# Designing a nanobody against a DUF4176 domain-containing protein

The target, a DUF4176 domain-containing protein from Bacilli: MDKTSLLPIGSVVYLNEGIIPLMIVARQPIIRIDNEECYLDYAAINQMTGLINVQEFAYFNNEDIRDVVYTGYVGENEERTLAALKEWVMKNKNVSKGKVSDVIAN

The starting nanobody, numbered sequentially rather than by an antibody scheme: EVQLVESGGGLVQPGRSLTLSCAASGFTFIDYGMGWYRQAPGKQRELVAAITIGGTNYADSVKGRFTISRDNAKNSIYLQMNSLRPEDTALYYCAAQSYSLLTKYWGQGTQVTVSS

Co-folded model of the target and the binder:
């Protein structure tokens, strides 16, 4: 399984148990959980309203996605961007990958 | 105290209809998108229908047969289930998710059993 195969920025998804469509605004975000840094595949905002509050990000991984309803723009640099993101993971094995269950939002 | 209380489940014959209700309390109802999910034994919980400020959304397996509706005055949502099939048998959950994405609530579920 290619854990660094990421959807483009601007993609719209529903999560496994999500009601609200989310728009992806970040790939491989680094966040802090219990004083430890981790990364996830995506950060997203409410697609219907946009970013109304700077703390209104949903964080999730590929396995948390139920539906991809729109795939965002794929520019000519996409392949190079994905390679750079994969390289970062390989060089930063001390930063663990988080899970949705680790991110307290509710 | 937040509560989502489902009702209306039961045992019905194939081809018949049921209406599920979910009464919400303890939060500002209009700030939340609402939905129905179901889970059959040994399967993952799946979306059935959702209703938000953006409209309604249905799983392909229920389109044309199920209708979600919302009554903000009664803090309630409903699921009209027509032409029921044995594969609709599941525990049906009401769910709420704030438009701020910060909170999500689940009900305890109501059982729907479709069998001869």
């Amino acid at each position: 399984m290619d854990k660094t195969s990421l959807l483009p920025i601007g993609s719209v998804v529903y999560l496994n148990e999500g009601i609200i469509p989310l728009m992806i605004v970040a790939r491989q975000p680094i966040i802090r959980i219990d004083n430890e840094e981790c990364y996830l595949d995506y950060a997203a905002i409410n697609q219907m309203t946009g970013l109304i509050n700077v703390q209104e990000f949903a964080y999730f991984n590929n396995e948390d996605i139920r539906d991809v309803v729109y795939t965002g723009y794929v520019g000519e640099n996409e392949e190079r961007t994905l390679a750079a993101l994969k390289e970062w993971v390989m060089k930063n094995k001390n930063v663990s990958k988080g899970k949705v269950s680790d991110v307290i939002a509710n | 105290e937040v509560q989502l209380v489902e009702s209306g489940g039961g045992l019905v014959q194939p081809g018949r209809s049921l209406t599920l209700s979910c009464a919400a309390s303890g939060f500002t109802f209009i700030d939340y998108g609402m939905g129905w999910y179901r889970q059959a034994p040994g399967k993952q919980r799946e979306l059935v229908a959702a209703i938000t400020i953006g409209g309604t959304n249905y799983a392909d397996s229920v389109k044309g047969r199920f209708t979600i509706s919302r009554d903000n005055a009664k803090n309630s949502i409903y699921l009209q289930m027509n032409s029921l099939r044995p594969e609709d048998t599941a525990l049906y959950y009401c769910a709420a998710q704030s438009y701020s994405l910060l909170t999500k609530y689940w009900g305890q579920g109501t059982q729907v059993t479709v069998s001869s």

All structures and binding outcomes here are predictions from modeled complexes, not measurements.

1. G35K yields a binder predicted to grip the target far less firmly than the starting design, which remains the running best. The binder's G35, in CDR1, only grazes target I19, and with lysine there the complex cannot be modeled with confidence. A long, charged side chain probably fits poorly in a spot that glycine leaves open beside a hydrophobic residue.

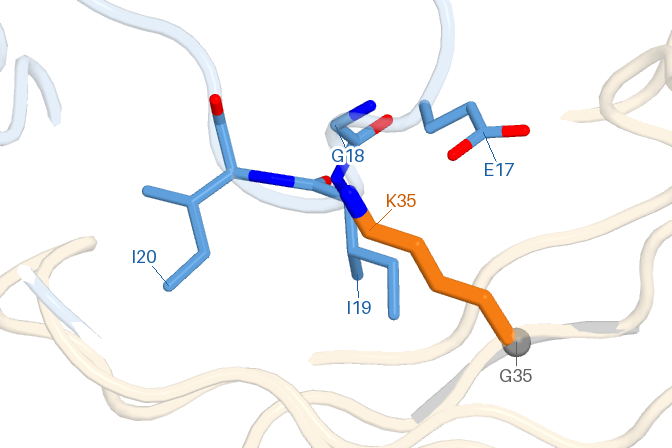
G35K laid onto the earlier design's pose, with the old residue in gray, the new side chain in orange and target E17, G18, I19 and I20 in blue. Only one of the repeated predictions is pictured each time, with dashes for its possible hydrogen bonds; the text goes by what most predictions agree on, which may be fewer bonds.

2. With A96V+Y99W+S100W, the binder likely ranks far below the running best. In CDR3, Y99 normally rests against target I20 and M48 while its backbone hydrogen-bonds to target N46, whereas A96 and S100 hardly reach the target. Enlarging all three leaves no reliable pose. The loop may be overcrowded, but no single substitution can be blamed.

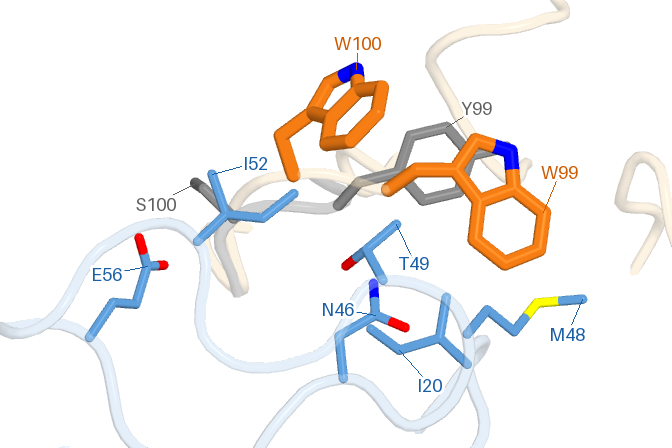
Y99W and S100W, shown with target I20, N46, M48, I52 and E56.

3. The N57R+Q97E+L102F mutant is predicted to bind the target better, and it becomes the running best. Binder L102 only brushes target A105, but F102 lies against target L22, F57 and A58, a hydrophobic patch well suited to an aromatic ring. In CDR2, R57 makes fuller contact with target Y14, though it brings a positive charge near target R66. Binder E97 keeps glutamine's hydrogen bond to the target I19 backbone and its packing with I19 and I20. The phenylalanine is a tempting explanation, but the three substitutions arrive together and are carried forward together.

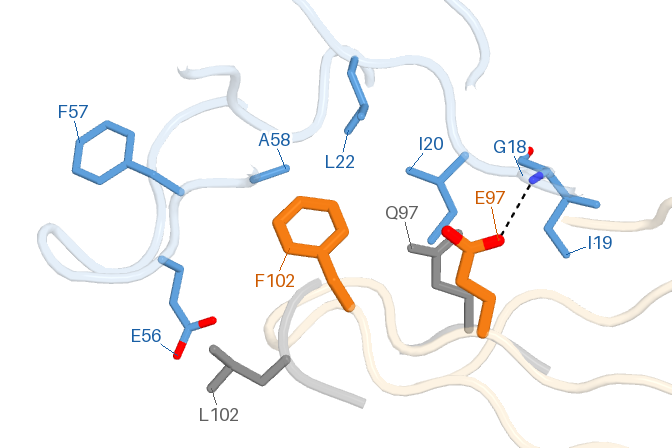
Q97E and L102F, shown with target I19, I20, L22, F57 and A58.

4. As for G33F, the prediction is much looser binding than the running best. Like G35, this CDR1 glycine sits just within reach of target I19, and replacing it leaves the binder without a convincing placement. Phenylalanine suits isoleucine chemically, so the likelier problem is room for the ring.

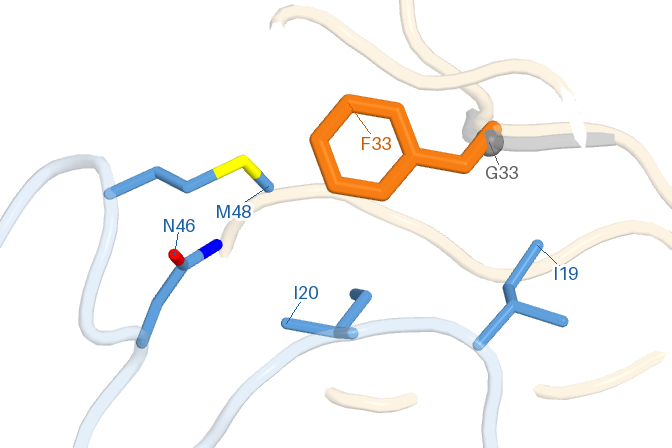
G33F, shown with target I19, I20, N46 and M48.

5. G54R yields a binder expected to hold the target less firmly than the running best. Locally it looks like a gain: the CDR2 glycine skims target M48, while arginine leans on M48 and hydrogen-bonds to target Q47. In CDR3, however, binder L101 trades target E56 for I20 and L22, and binder F102 loses target L22 and F57. That loss may outweigh the new hydrogen bond, a reason to judge a substitution across the whole interface.

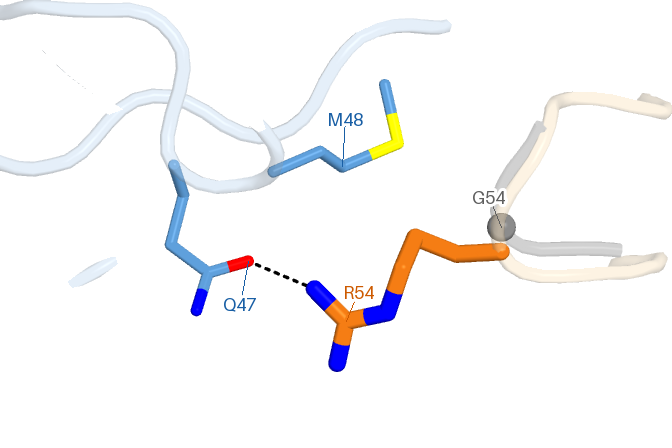
G54R, shown with target Q47 and M48.

6. With G35F+S100R+F102M, predicted binding falls far below the running best. No trustworthy pose emerges, so there are no new contacts to read. The mutant removes the binder's ring from target L22, F57 and A58, and it again puts bulk at binder position 35, beside target I19. The result of G35K makes that position a suspect.

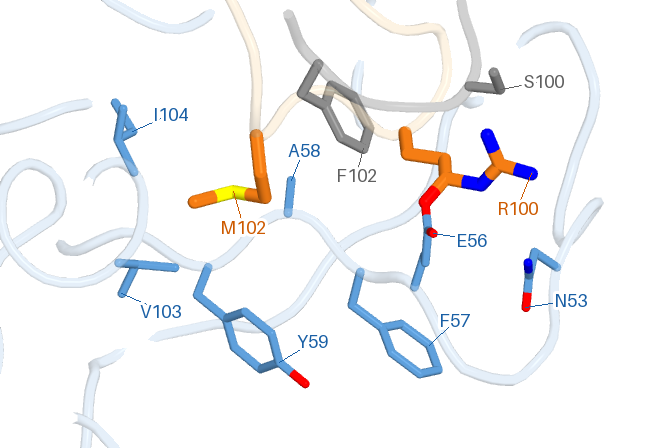
F102M and S100R, shown with target N53, E56, F57, A58 and Y59.

7. The G54I+E97F+F102M mutant is computed to bind far worse than the running best. Binder E97 hydrogen-bonds to the backbone of target I19, which a phenylalanine side chain cannot do. The binder also gives up a flexible glycine at 54 and the ring at 102. With the pose uncertain, these possible costs cannot be separated.

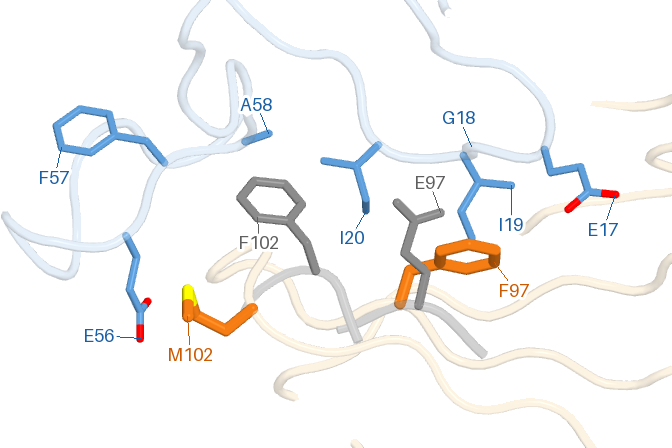
E97F and F102M, shown with target I19, I20, F57 and A58.

8. For G35M, modeled binding is far looser than that of the running best. Glycine's light contact with target I19 again gives way to a complex with no dependable arrangement. Methionine is uncharged and flexible, so charge alone is unlikely to explain the earlier lysine result. Size is the common thread at binder position 35.

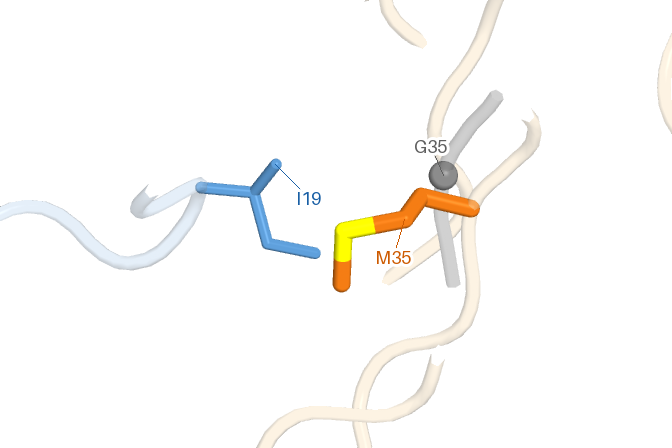
G35M, shown with target I19.

9. I53N+S100G+K104R yields a binder with a weaker predicted grip than the running best. In CDR2, I53 sits against target M48, a natural hydrophobic pairing that the polar N53 mostly loses. Binder R104 keeps lysine's hydrogen bond to the target E17 backbone and adds packing there, while G100 stays as marginal to target E56 as serine is. Lost contact with target M48 is a plausible cause, though it is not isolated.

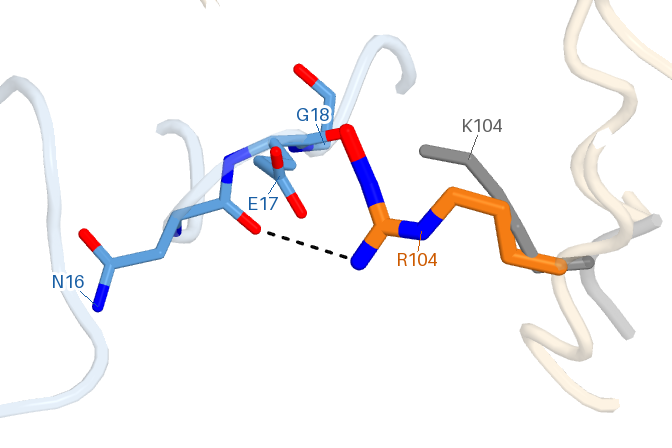
K104R, shown with target N16, E17 and G18.

10. With S100G+L101Y+F102P, the binder likely ranks below the running best. Beforehand, binder L101 contacts target E56, and F102 covers target L22, F57 and A58. Afterward, the binder cannot be placed with any certainty. Proline removes the aromatic ring and constrains the backbone while glycine loosens it, so this stretch of CDR3 may change shape.

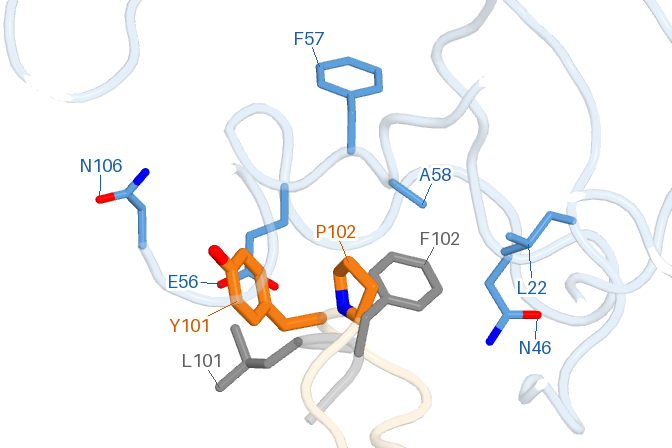
F102P and L101Y, shown with target L22, N46, E56, F57 and A58.

11. The S100K mutant is predicted to bind about as well as the running best, and it is not kept. A lysine near target E56 might seem set to form a salt bridge, but like serine it makes only glancing contact. Opposite charges in the same neighborhood do not necessarily pair.

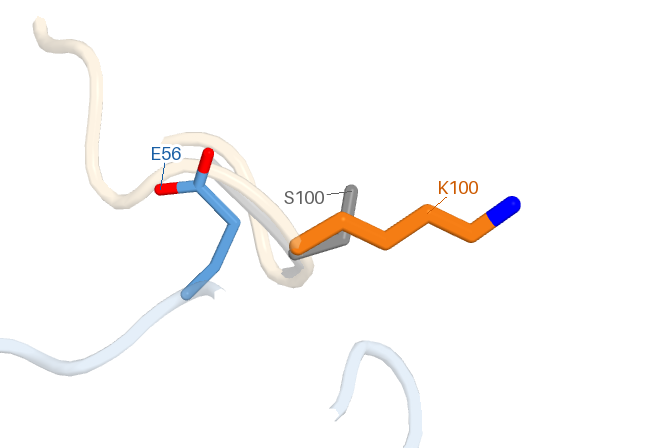
S100K, shown with target E56.

12. As for L101S, the prediction is tighter binding, making this the new running best. Serine contacts target E56 just as leucine does, and the differences appear elsewhere. Binder E97 gains a hydrogen bond to the target I20 backbone, F102 reaches target I20, and Y37 meets target I19 as binder L47 and A50 let go of it. A smaller, polar residue may let CDR3 settle more favorably around its neighbors.

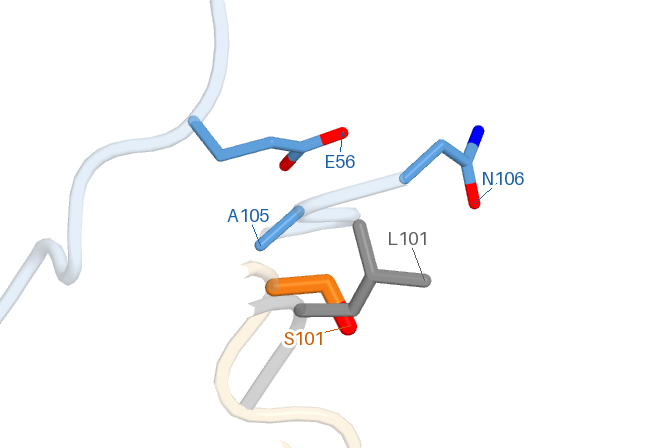
L101S, shown with target E56, A105 and N106.

13. E97Q yields a binder expected to grip about as firmly as the running best, so E97 stays. The original glutamine, restored here, matches glutamate in packing against target I19 and I20 and hydrogen-bonding to their backbone. Shape and hydrogen bonding seem to matter more than charge, which suggests that the gain in mutant 3 owes more to N57R, L102F or both.

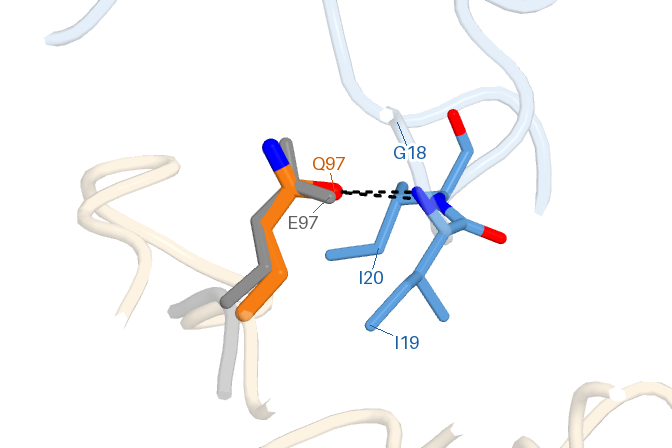
E97Q, shown with target G18, I19 and I20.

14. With M34T+S100R+S101R, the binder likely ranks alongside the running best, which stays unchanged. Binder R100 keeps serine's contact with target I52 and adds hydrogen bonds to target I52 and N53. Binder R101 rests against target E56 without a salt bridge, and T34 remains peripheral. Meanwhile, binder Y37 and K104 lose their packing with target I19, and F102 with target I20, so gains and losses may cancel.

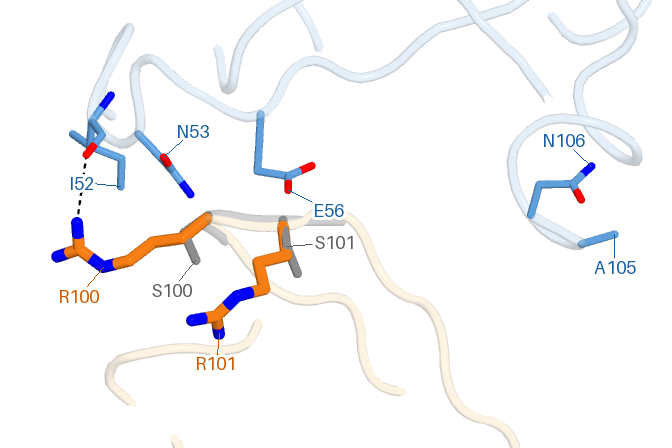
S100R and S101R, shown with target I52, N53 and E56.

15. The G33A+S100T+S101G mutant is predicted to bind far worse than the running best. Binder A33 now presses against target I19 and I20, but E97 loses its hydrogen bond to target I20, and F102 loses target I20 and I45. Binder positions 100 and 101 also ease away from target I52 and E56. Given G33F, even a methyl group at 33 may act as a wedge, although the CDR3 substitutions could also be responsible.

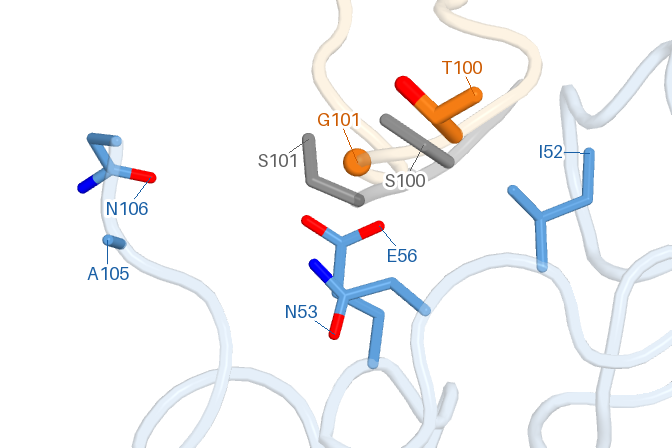
S100T and S101G, shown with target I52, N53 and E56.

16. For K104L, modeled binding is tighter, and the mutant becomes the running best. Binder K104 hydrogen-bonds to the target E17 backbone and touches target I19, whereas leucine simply nestles against E17. In the framework, Y37 moves its hydrogen bond from the backbone of target E17 to that of G18, and L47 regains target R66. Binder Y37 and F102 also lose packing with target I19 and I20, respectively, so the contacts do not clearly explain the gain.

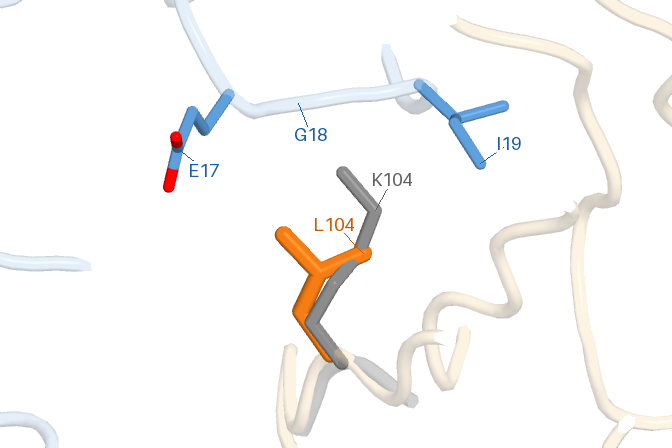
K104L, shown with target E17, G18 and I19.

The best design overall carries N57R+Q97E+L101S+L102F+K104L. It is predicted to bind far better than the start, with moderate confidence in the modeled interface.

Its sequence: EVQLVESGGGLVQPGRSLTLSCAASGFTFIDYGMGWYRQAPGKQRELVAAITIGGTRYADSVKGRFTISRDNAKNSIYLQMNSLRPEDTALYYCAAESYSSFTLYWGQGTQVTVSS

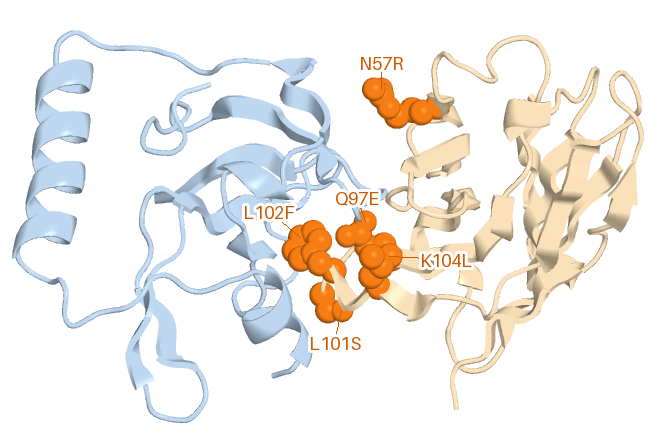
The final complex, with the target in pale blue, the binder in pale orange and the side chains that differ from the start as orange spheres.

The predictions favor a binder that fits closely around target E17 to I20 and covers the hydrophobic surface nearby. In CDR3, that means glutamate or glutamine at 97 to hydrogen-bond with the backbone of target I19 and I20, tyrosine at 99 against target I20 and M48, and phenylalanine at 102 over target L22, I45, F57 and A58. Serine is preferred to leucine at 101, and leucine to lysine at 104, while 100 tolerates a long basic side chain with no evident benefit.

In CDR2, the favored design keeps T52 and hydrophobic I53 on target M48 and places R57 on target Y14. The framework contributes too, through residues never varied here: aromatic Y37 and W106 lie against target E17, R45 forms a salt bridge with it, and L47 meets target R66.

Above all, the predictions argue against adding bulk at binder G33 and G35, which appear to leave room for target I19. They also disfavor arginine at 54 and, less certainly because the substitutions come in groups, losing the hydrophobic side chain at 53, the polar one at 97 or the ring at 102.